# Shaping a minibinder against a YbaK-associated region

The target was the YbaK/prolyl-tRNA synthetase associated region from Rhodomicrobium.

Target sequence: MNDWRAFFGLLTSLGIAYETVEHEEVHTAQGLANRDMSLWEFPVKNIVVEDKAKQLYLVTMHLLTPPLDLKALAKQLGADGRFSFASPETMGAALKVLPGSVTPFALVNDTERRVRPIFDERMCASKTVSAHPLVNTMTTTIAIDDLMRLLGVNGHEPRWCALPLKVQPVS

Starting binder sequence: SDYLLEFLLNLLSFTEAAKKMDTSDDLKKLSKRLEKIAKEYNKIDKSDPEAREKVYDKLDEFQEAMQKFIN

Modelled complex:
Amino acid sequence: MNDWRAFFGLLTSLGIAYETVEHEEVHTAQGLANRDMSLWEFPVKNIVVEDKAKQLYLVTMHLLTPPLDLKALAKQLGADGRFSFASPETMGAALKVLPGSVTPFALVNDTERRVRPIFDERMCASKTVSAHPLVNTMTTTIAIDDLMRLLGVNGHEPRWCALPLKVQPVS
Amino acid sequence: SDYLLEFLLNLLSFTEAAKKMDTSDDLKKLSKRLEKIAKEYNKIDKSDPEAREKVYDKLDEFQEAMQKFIN
């Protein structure tokens, strides 16, 4: 499923209420953050990484999260070796997304469960989550419980993590 | 299979995709760092574990710097 119309159809068929904001094309987290953020309780950004064994992870976090400590994260998750970013080809094969449009909603395309979802534990305290609906000109908001229902389509179970940050002291 | 080469090639591919979306001087400088690391990889003794680890470390640092250019 690489069409936002088909994705919205799936949400409707599952009885998932959603709200969508259309906007100019946004390629980066900073571009989205330059908009009026008061529209969204928990807007996300994402990275797709693979370990040495080719296990894929989709890491979803708040849009404003500082850079992650990927070495610490790999150790925390028990990954094989270190993480590397997934290539555009690998993303397309597993999730049917392009760089700049990565979203936890794309897990509906991972029918073989190749991708392990890693969610920022702060999302547990939020009522809603906001993410691209497979296209970077829109942002769609659903309830967190409904995101869990979406993950259930292919049997994904997210791992909730305190994501380690690569933050330099500012003093 | 040479995992170091795979890591380098994945980062090269990812960075080229990012450059299509971002024209900033910061990304251009970072892209030049990766090309320098690739040249270093081509020159090292591929059987020397210490030389390989130095390249790994540079790729790790590069990848962490690239996080601000992704989603």

All structures and binding outcomes described here were computed, not measured.

## Anchors on helices 1 and 3

The first mutant changed Asp60 to Gln and Met66 to Ser in binder helix 3. Asp60 had formed salt bridges with target Lys71 and Arg82, while Met66 rested against target Phe85. The model predicted greatly impaired binding, and the starting design remained the running best. No reliable binding position emerged. Lost charge pairing, lost hydrophobic packing or both could have been responsible.

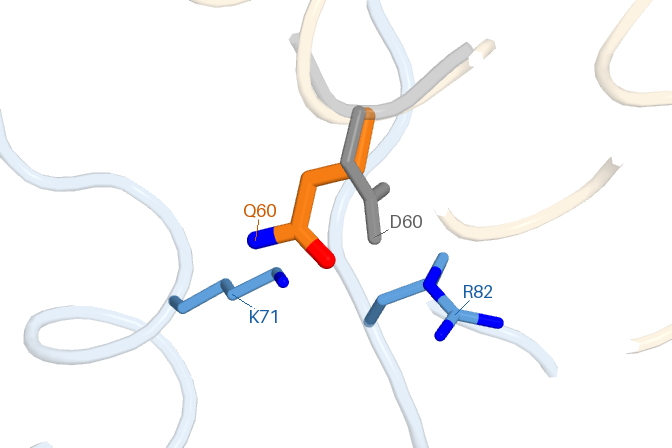
Asp60 to Gln, overlaid on the earlier pose, with the old side chain gray, the new one orange, and target Lys71 and Arg82 blue. These views use one predicted model apiece and draw its polar contacts as dashes; some don't hold up in repeat predictions, and the text doesn't count them.

In helix 1, Asn10 to Tyr replaced a residue that hydrogen-bonded to target Glu50. Binding was expected to fall far below that of the running best. The binder adopted a different pose, with its Tyr10 against target Pro67, suggesting that the original arrangement could not accommodate a large ring in place of the small amide.

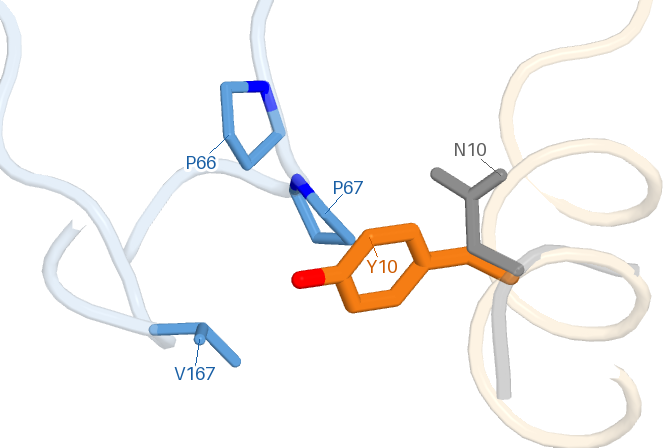
Asn10 to Tyr, with the old binder overlaid on the new pose, near target Pro66, Pro67 and Val167.

Gln63 to Phe altered a helix 3 residue that lay against target Leu70, Ser84 and Phe85 and hydrogen-bonded to the target backbone at Phe83 and Phe85. In this binder, the mutation severely impaired predicted binding. The ring packed against all of those residues, and binder Phe69 gained contact with target Thr28, but the hydrogen bonds disappeared. Packing probably could not compensate for leaving polar backbone groups without a partner.

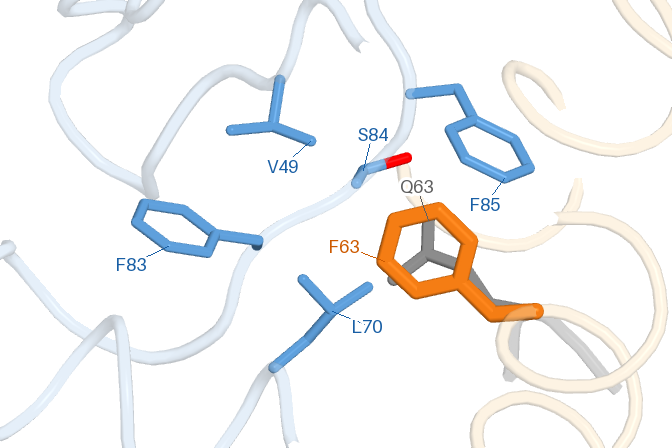
Gln63 to Phe among target Val49, Leu70, Phe83, Ser84 and Phe85.

## Aromatic and charged contacts on helix 1

Phe14 to Tyr added a hydroxyl to a binder ring that touched target Phe85 and Met91. The model indicated improved binding, and this mutant became the running best. Tyr14 kept those contacts and also reached target Pro99, while binder Asn10 gained a hydrogen bond to target Ser84. The slightly longer side chain seemed to extend the fit while preserving the aromatic packing.

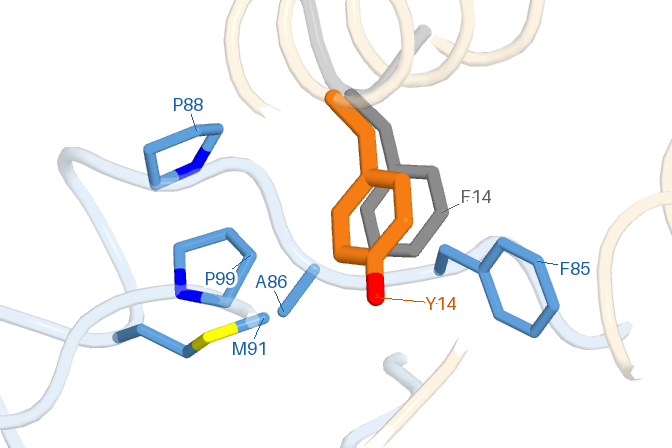
Phe14 to Tyr beside target Phe85, Met91 and Pro99.

The next mutant combined Glu6 to Arg with Val55 to Ile. Glu6 had formed a salt bridge with target Lys54, whereas Val55, in helix 3, had no persistent target contact. Binding was expected to increase, and both mutations were carried forward. Arg6 paired with target Glu50 and hydrogen-bonded to the target backbone at Asp51 and Lys52, which apparently outweighed lying against the similarly charged Lys54. Binder Tyr3 and Asp22 also gained contacts with target Arg82 and Thr28, respectively. Ile55 still had no regular partner on the target.

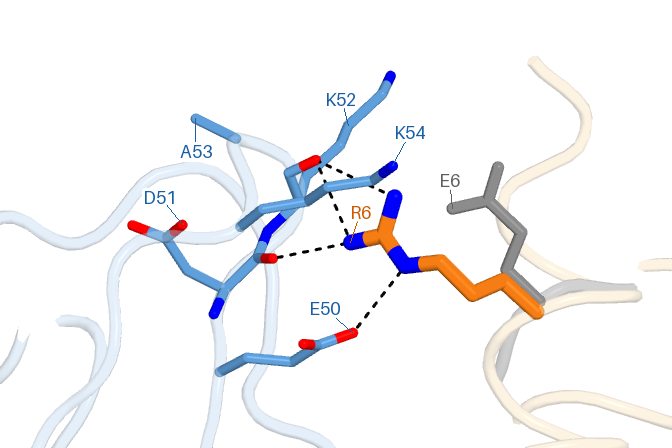
Glu6 to Arg beside target Glu50, Asp51, Lys52 and Lys54.

Arg6 to Glu then exchanged that arginine, with its bonds to target Glu50 and the adjoining backbone, for the original residue, leaving Ile55 in place. The mutation impaired predicted binding and was dropped. Glu6 recovered only its salt bridge to target Lys54. This comparison isolated the arginine as a contributor, probably because its guanidinium group could donate hydrogen bonds to several acceptors at once.

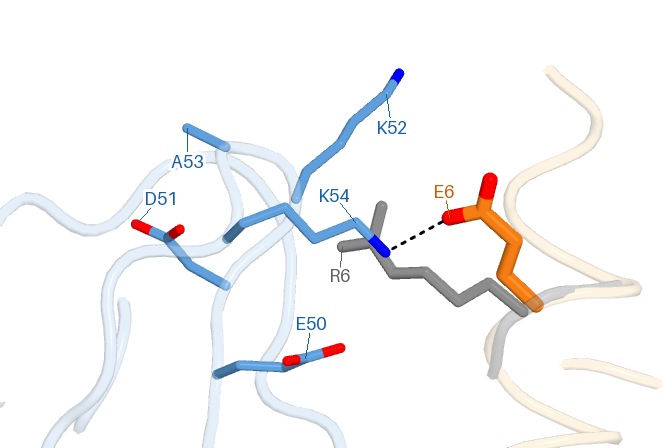
Arg6 to Glu alongside the target segment from Glu50 to Lys54.

## The glutamines of helix 3

Gln63 to Leu put a nonpolar side chain of similar size where the amide had bonded to the target backbone at Phe83 and Phe85. Modelled binding was far worse, and the binder could not be placed with confidence. Because leucine added little bulk, the missing hydrogen bonds were a likelier cause than crowding.

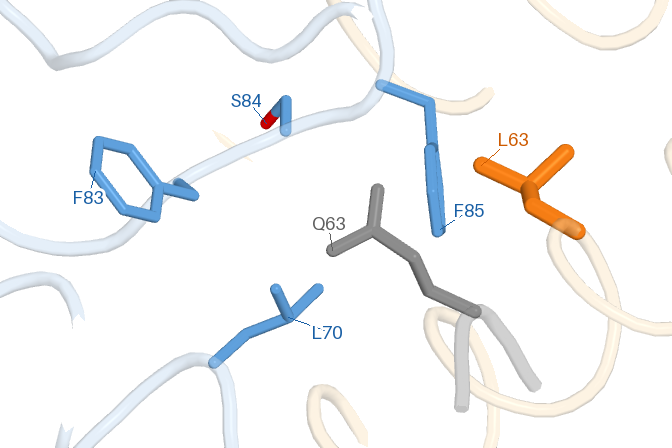
Gln63 to Leu near target Leu70, Phe83, Ser84 and Phe85.

Gln67 to Ile was paired with Ile70 to Ser. Gln67 had touched target Pro67 and Leu68, hydrogen-bonding to the latter's backbone, and Ile70, in the binder's terminal loop, lay against target Pro99 in the running best. Binding was expected to decrease sharply. The prediction gave no dependable arrangement of the complex, and the loss of an amide could not be separated from the loss of a hydrophobic side chain.

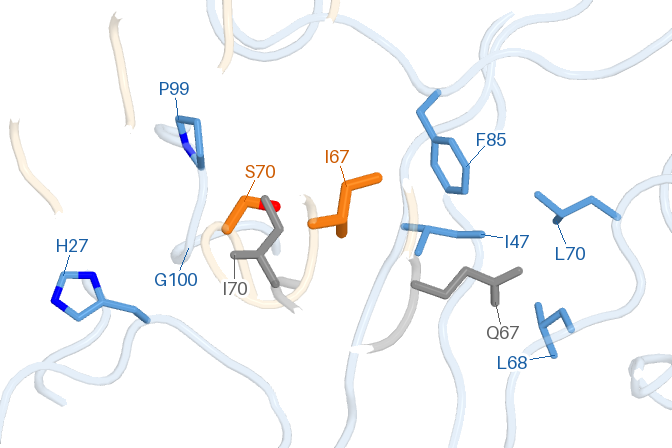
Gln67 to Ile and Ile70 to Ser, with target Ile47, Leu68, Phe85 and Pro99.

Gln63 to Trp placed the largest aromatic side chain at the site bonded to the backbone of target Phe83 and Phe85. Its introduction greatly weakened predicted binding. Trp63 packed against target Ile47, Val49, Leu70, Ser84 and Phe85 but did not reproduce the hydrogen bonds. Binder Ala17 and Asp22 also lost touch with target Pro99 and Thr28, respectively. As with phenylalanine and leucine, hydrophobic surface appeared to be no substitute for the amide.

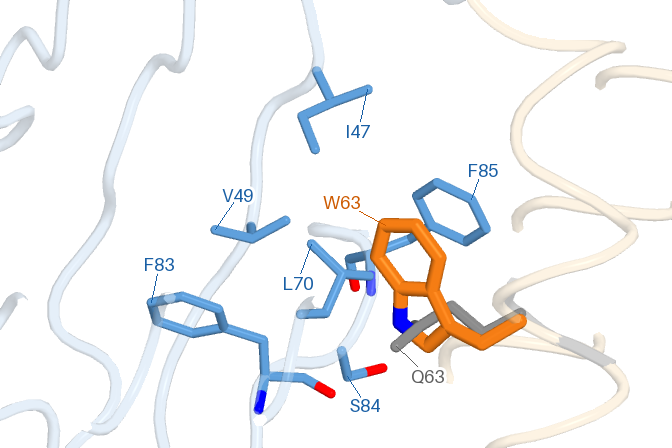
Gln63 to Trp among target Ile47, Val49, Leu70, Phe83 and Phe85.

## The two ends of the binder

Tyr3 to Trp and Arg6 to Asn were made together. Tyr3 had packed against target Lys52 and Arg82 and bonded to the latter's backbone, while Arg6 engaged target Glu50, Asp51, Lys52 and Lys54. The model returned much poorer binding. Trp3 touched target Lys52 and Ser84 without the hydrogen bond, and Asn6, presumably too short, made no lasting contact. Binder Ala17 and Asp22 lost packing as well. Either mutation could have driven the decline.

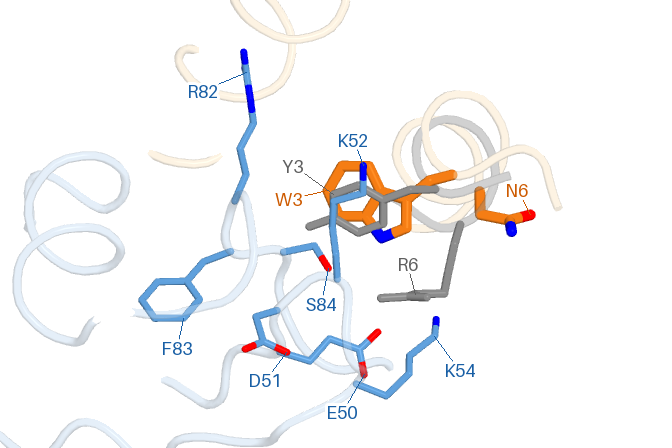
Tyr3 to Trp and Arg6 to Asn near target Glu50, Lys52, Arg82 and Ser84.

At the end of helix 3, Phe69 to Gln replaced a ring that only grazed target His27 and Thr28. Binding was expected to stay about level, and the running best was retained. Gln69 brushed target Thr28, and binder Asn71 lost its backbone hydrogen bond to target Gly100. Neither that bond nor the ring seemed essential.

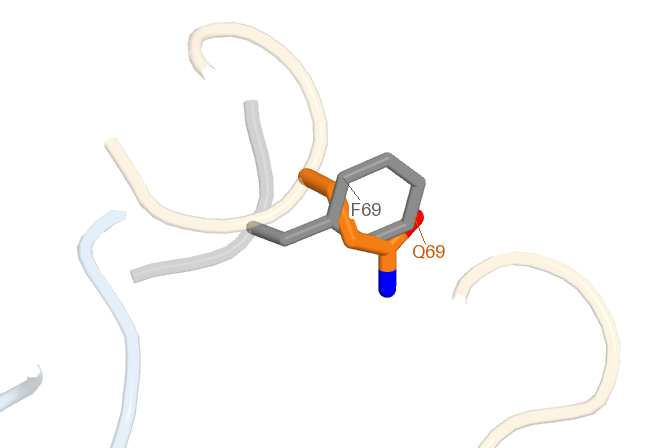
Phe69 to Gln, with no target residue close enough to be drawn.

## Along the two helices

Ser13 to Val changed a helix 1 residue lying just within reach of target Ser87 and Pro88. In this binder, it strongly impaired computed binding. Val13 packed against target Pro88, and binder Asp60 against target Arg82. However, binder Arg6 lost its bonds to target Glu50 and Lys52, and binder Tyr3 its packing against target Arg82. The branched side chain may have nudged the helix enough to disturb contacts several turns away.

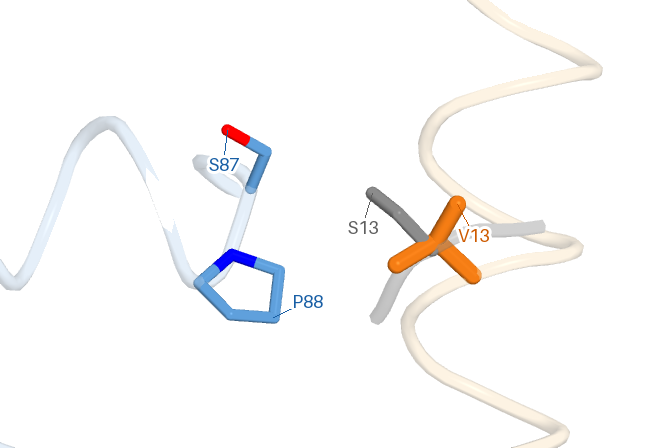
Ser13 to Val beside target Ser87 and Pro88.

Asp60 to Ala removed the helix 3 carboxylate that bridged target Lys71 and Arg82. The model predicted a large loss of binding and found no convincing placement for the binder. Here Met66 was intact, so changing Asp60 alone sufficed, probably because these two basic target residues favored an acidic partner.

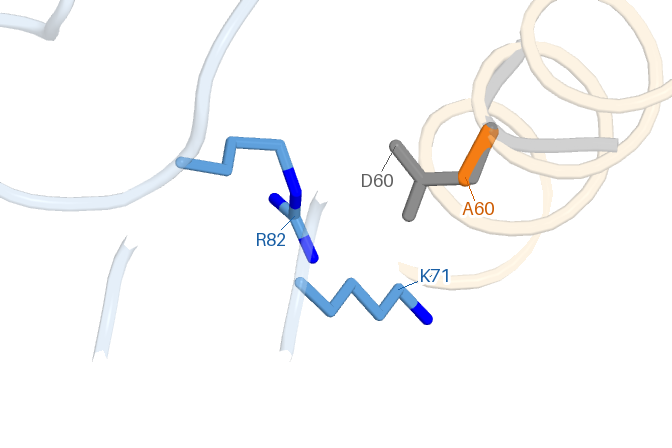
Asp60 to Ala, overlaid on the earlier pose, with target Lys71 and Arg82.

Leu9 to Asn introduced a polar side chain at a helix 1 position with no sustained target contact. Binding was expected to increase, and the mutant became the running best. Asn9 did not engage the target either, but binder Tyr3 gained a hydrogen bond to the backbone of target Glu50 and packing against target Ser84. Binder Asp60 settled against target Arg82, while binder Asn71 lost its backbone bond to target Gly100. The effect was presumably indirect, since contacts at position 9 did not explain it.

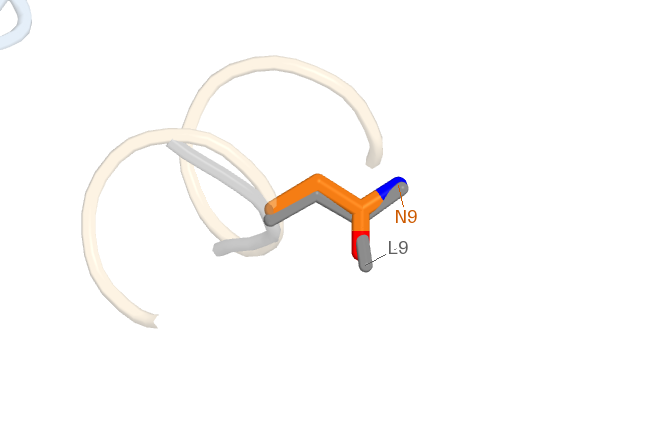
Leu9 to Asn, with no target residue near enough to be shown.

## Facing target Glu50 and the Arg82 loop

Arg6 to Gln and Gln63 to Lys altered both helices at once. Arg6 had held target Glu50 and the neighboring backbone, and Gln63 the backbone of target Phe83 and Phe85. Together, the mutations severely impaired predicted binding. No trustworthy pose was obtained, plausibly because both sets of polar bonds were disrupted, although each mutation's share was unknown.

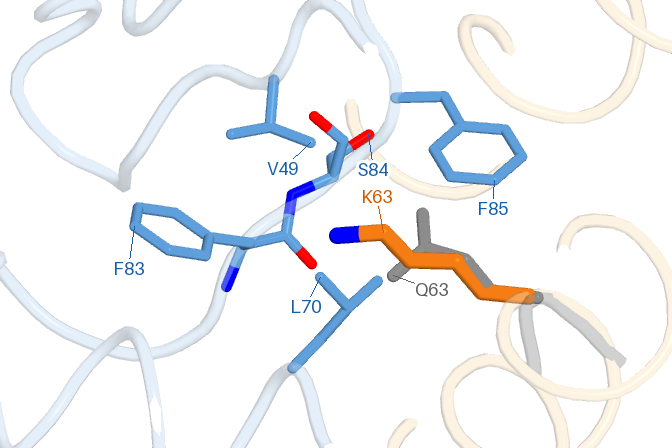
Gln63 to Lys, overlaid on the earlier pose, near target Leu70, Phe83, Ser84 and Phe85.

Another mutant combined Arg6 to Glu with Ser13 to Lys, replacing the partner of target Glu50 and the serine that skimmed target Ser87 and Pro88. The model indicated weaker binding. Glu6 paired with target Lys54, and Lys13 made only glancing contact with target Ser87, Pro88 and Glu89. Binder Tyr3 lost interactions with target Glu50, Asp51 and Arg82, although binder Asn71 gained bonds to the target backbone at Asn46 and Gly100. The decline resembled that from Arg6 to Glu alone, leaving the lysine's role uncertain.

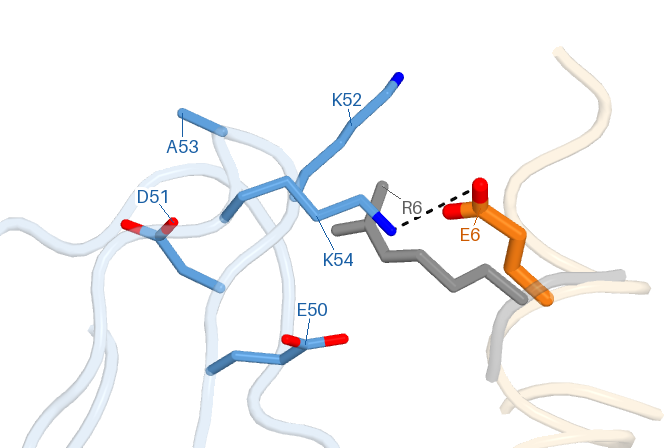
Arg6 to Glu near target Glu50, Asp51, Lys52 and Lys54.

Tyr56 to Lys replaced a helix 3 ring that lay against target Arg82. Binding was expected to drop far below that of the running best. The binder's position became uncertain, perhaps because a flat packing surface had given way to a positive charge that would repel the arginine.

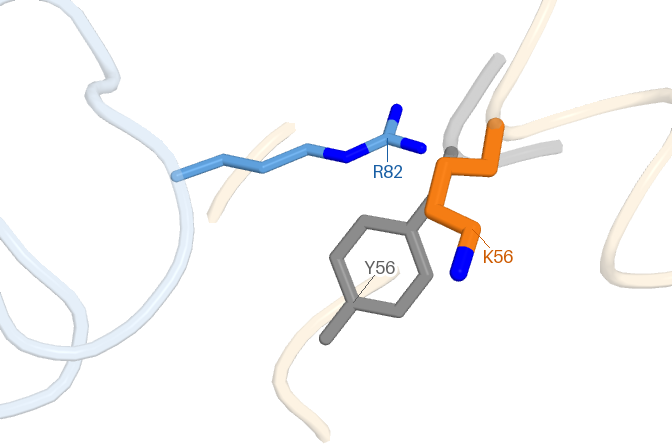
Tyr56 to Lys, overlaid on the earlier pose, beside target Arg82.

## The whole interface

The best design overall carried Glu6 to Arg, Leu9 to Asn, Phe14 to Tyr and Val55 to Ile. Its predicted binding ranked far above that of the starting design, and its interface was modelled with confidence.

Final binder sequence: SDYLLRFLNNLLSYTEAAKKMDTSDDLKKLSKRLEKIAKEYNKIDKSDPEAREKIYDKLDEFQEAMQKFIN

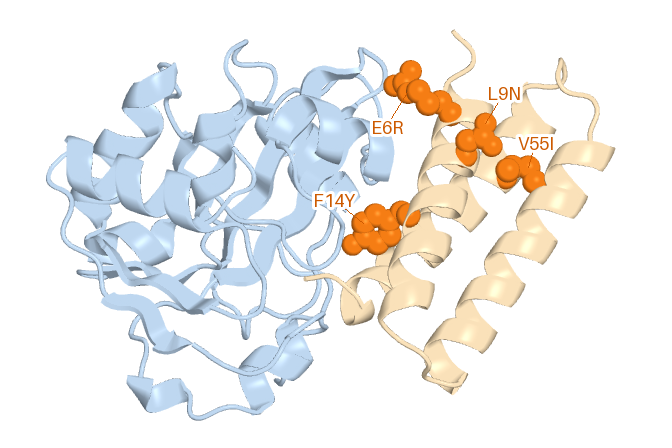
The final complex, with the target pale blue, the binder pale orange and side chains that differ from the start as orange spheres.

The predictions favored a binder that gripped the target loop from Arg82 to Phe85 with matched chemistry: an amide at binder position 63 for the backbone, an acid at 60 for target Lys71 and Arg82, and an aromatic ring at 56 against that arginine. On helix 1, they favored arginine at 6 for target Glu50 and the adjacent backbone, a small amide at 10, and tyrosine at 14 against target Phe85, Met91 and Pro99. Asparagine was preferred to leucine at 9, outside the contact surface. Binder Tyr3, Met66, Gln67 and Ile70 appeared worth keeping, although they were changed only in double mutants.

The changes to avoid, by these predictions, were hydrophobic replacements at binder position 63, loss of the charge at 60, lysine at 56, an acid at 6, a bulky ring at 10 and valine at 13. Added packing was repeatedly disfavored when it came at the cost of hydrogen bonds or salt bridges made by the binder's key side chains.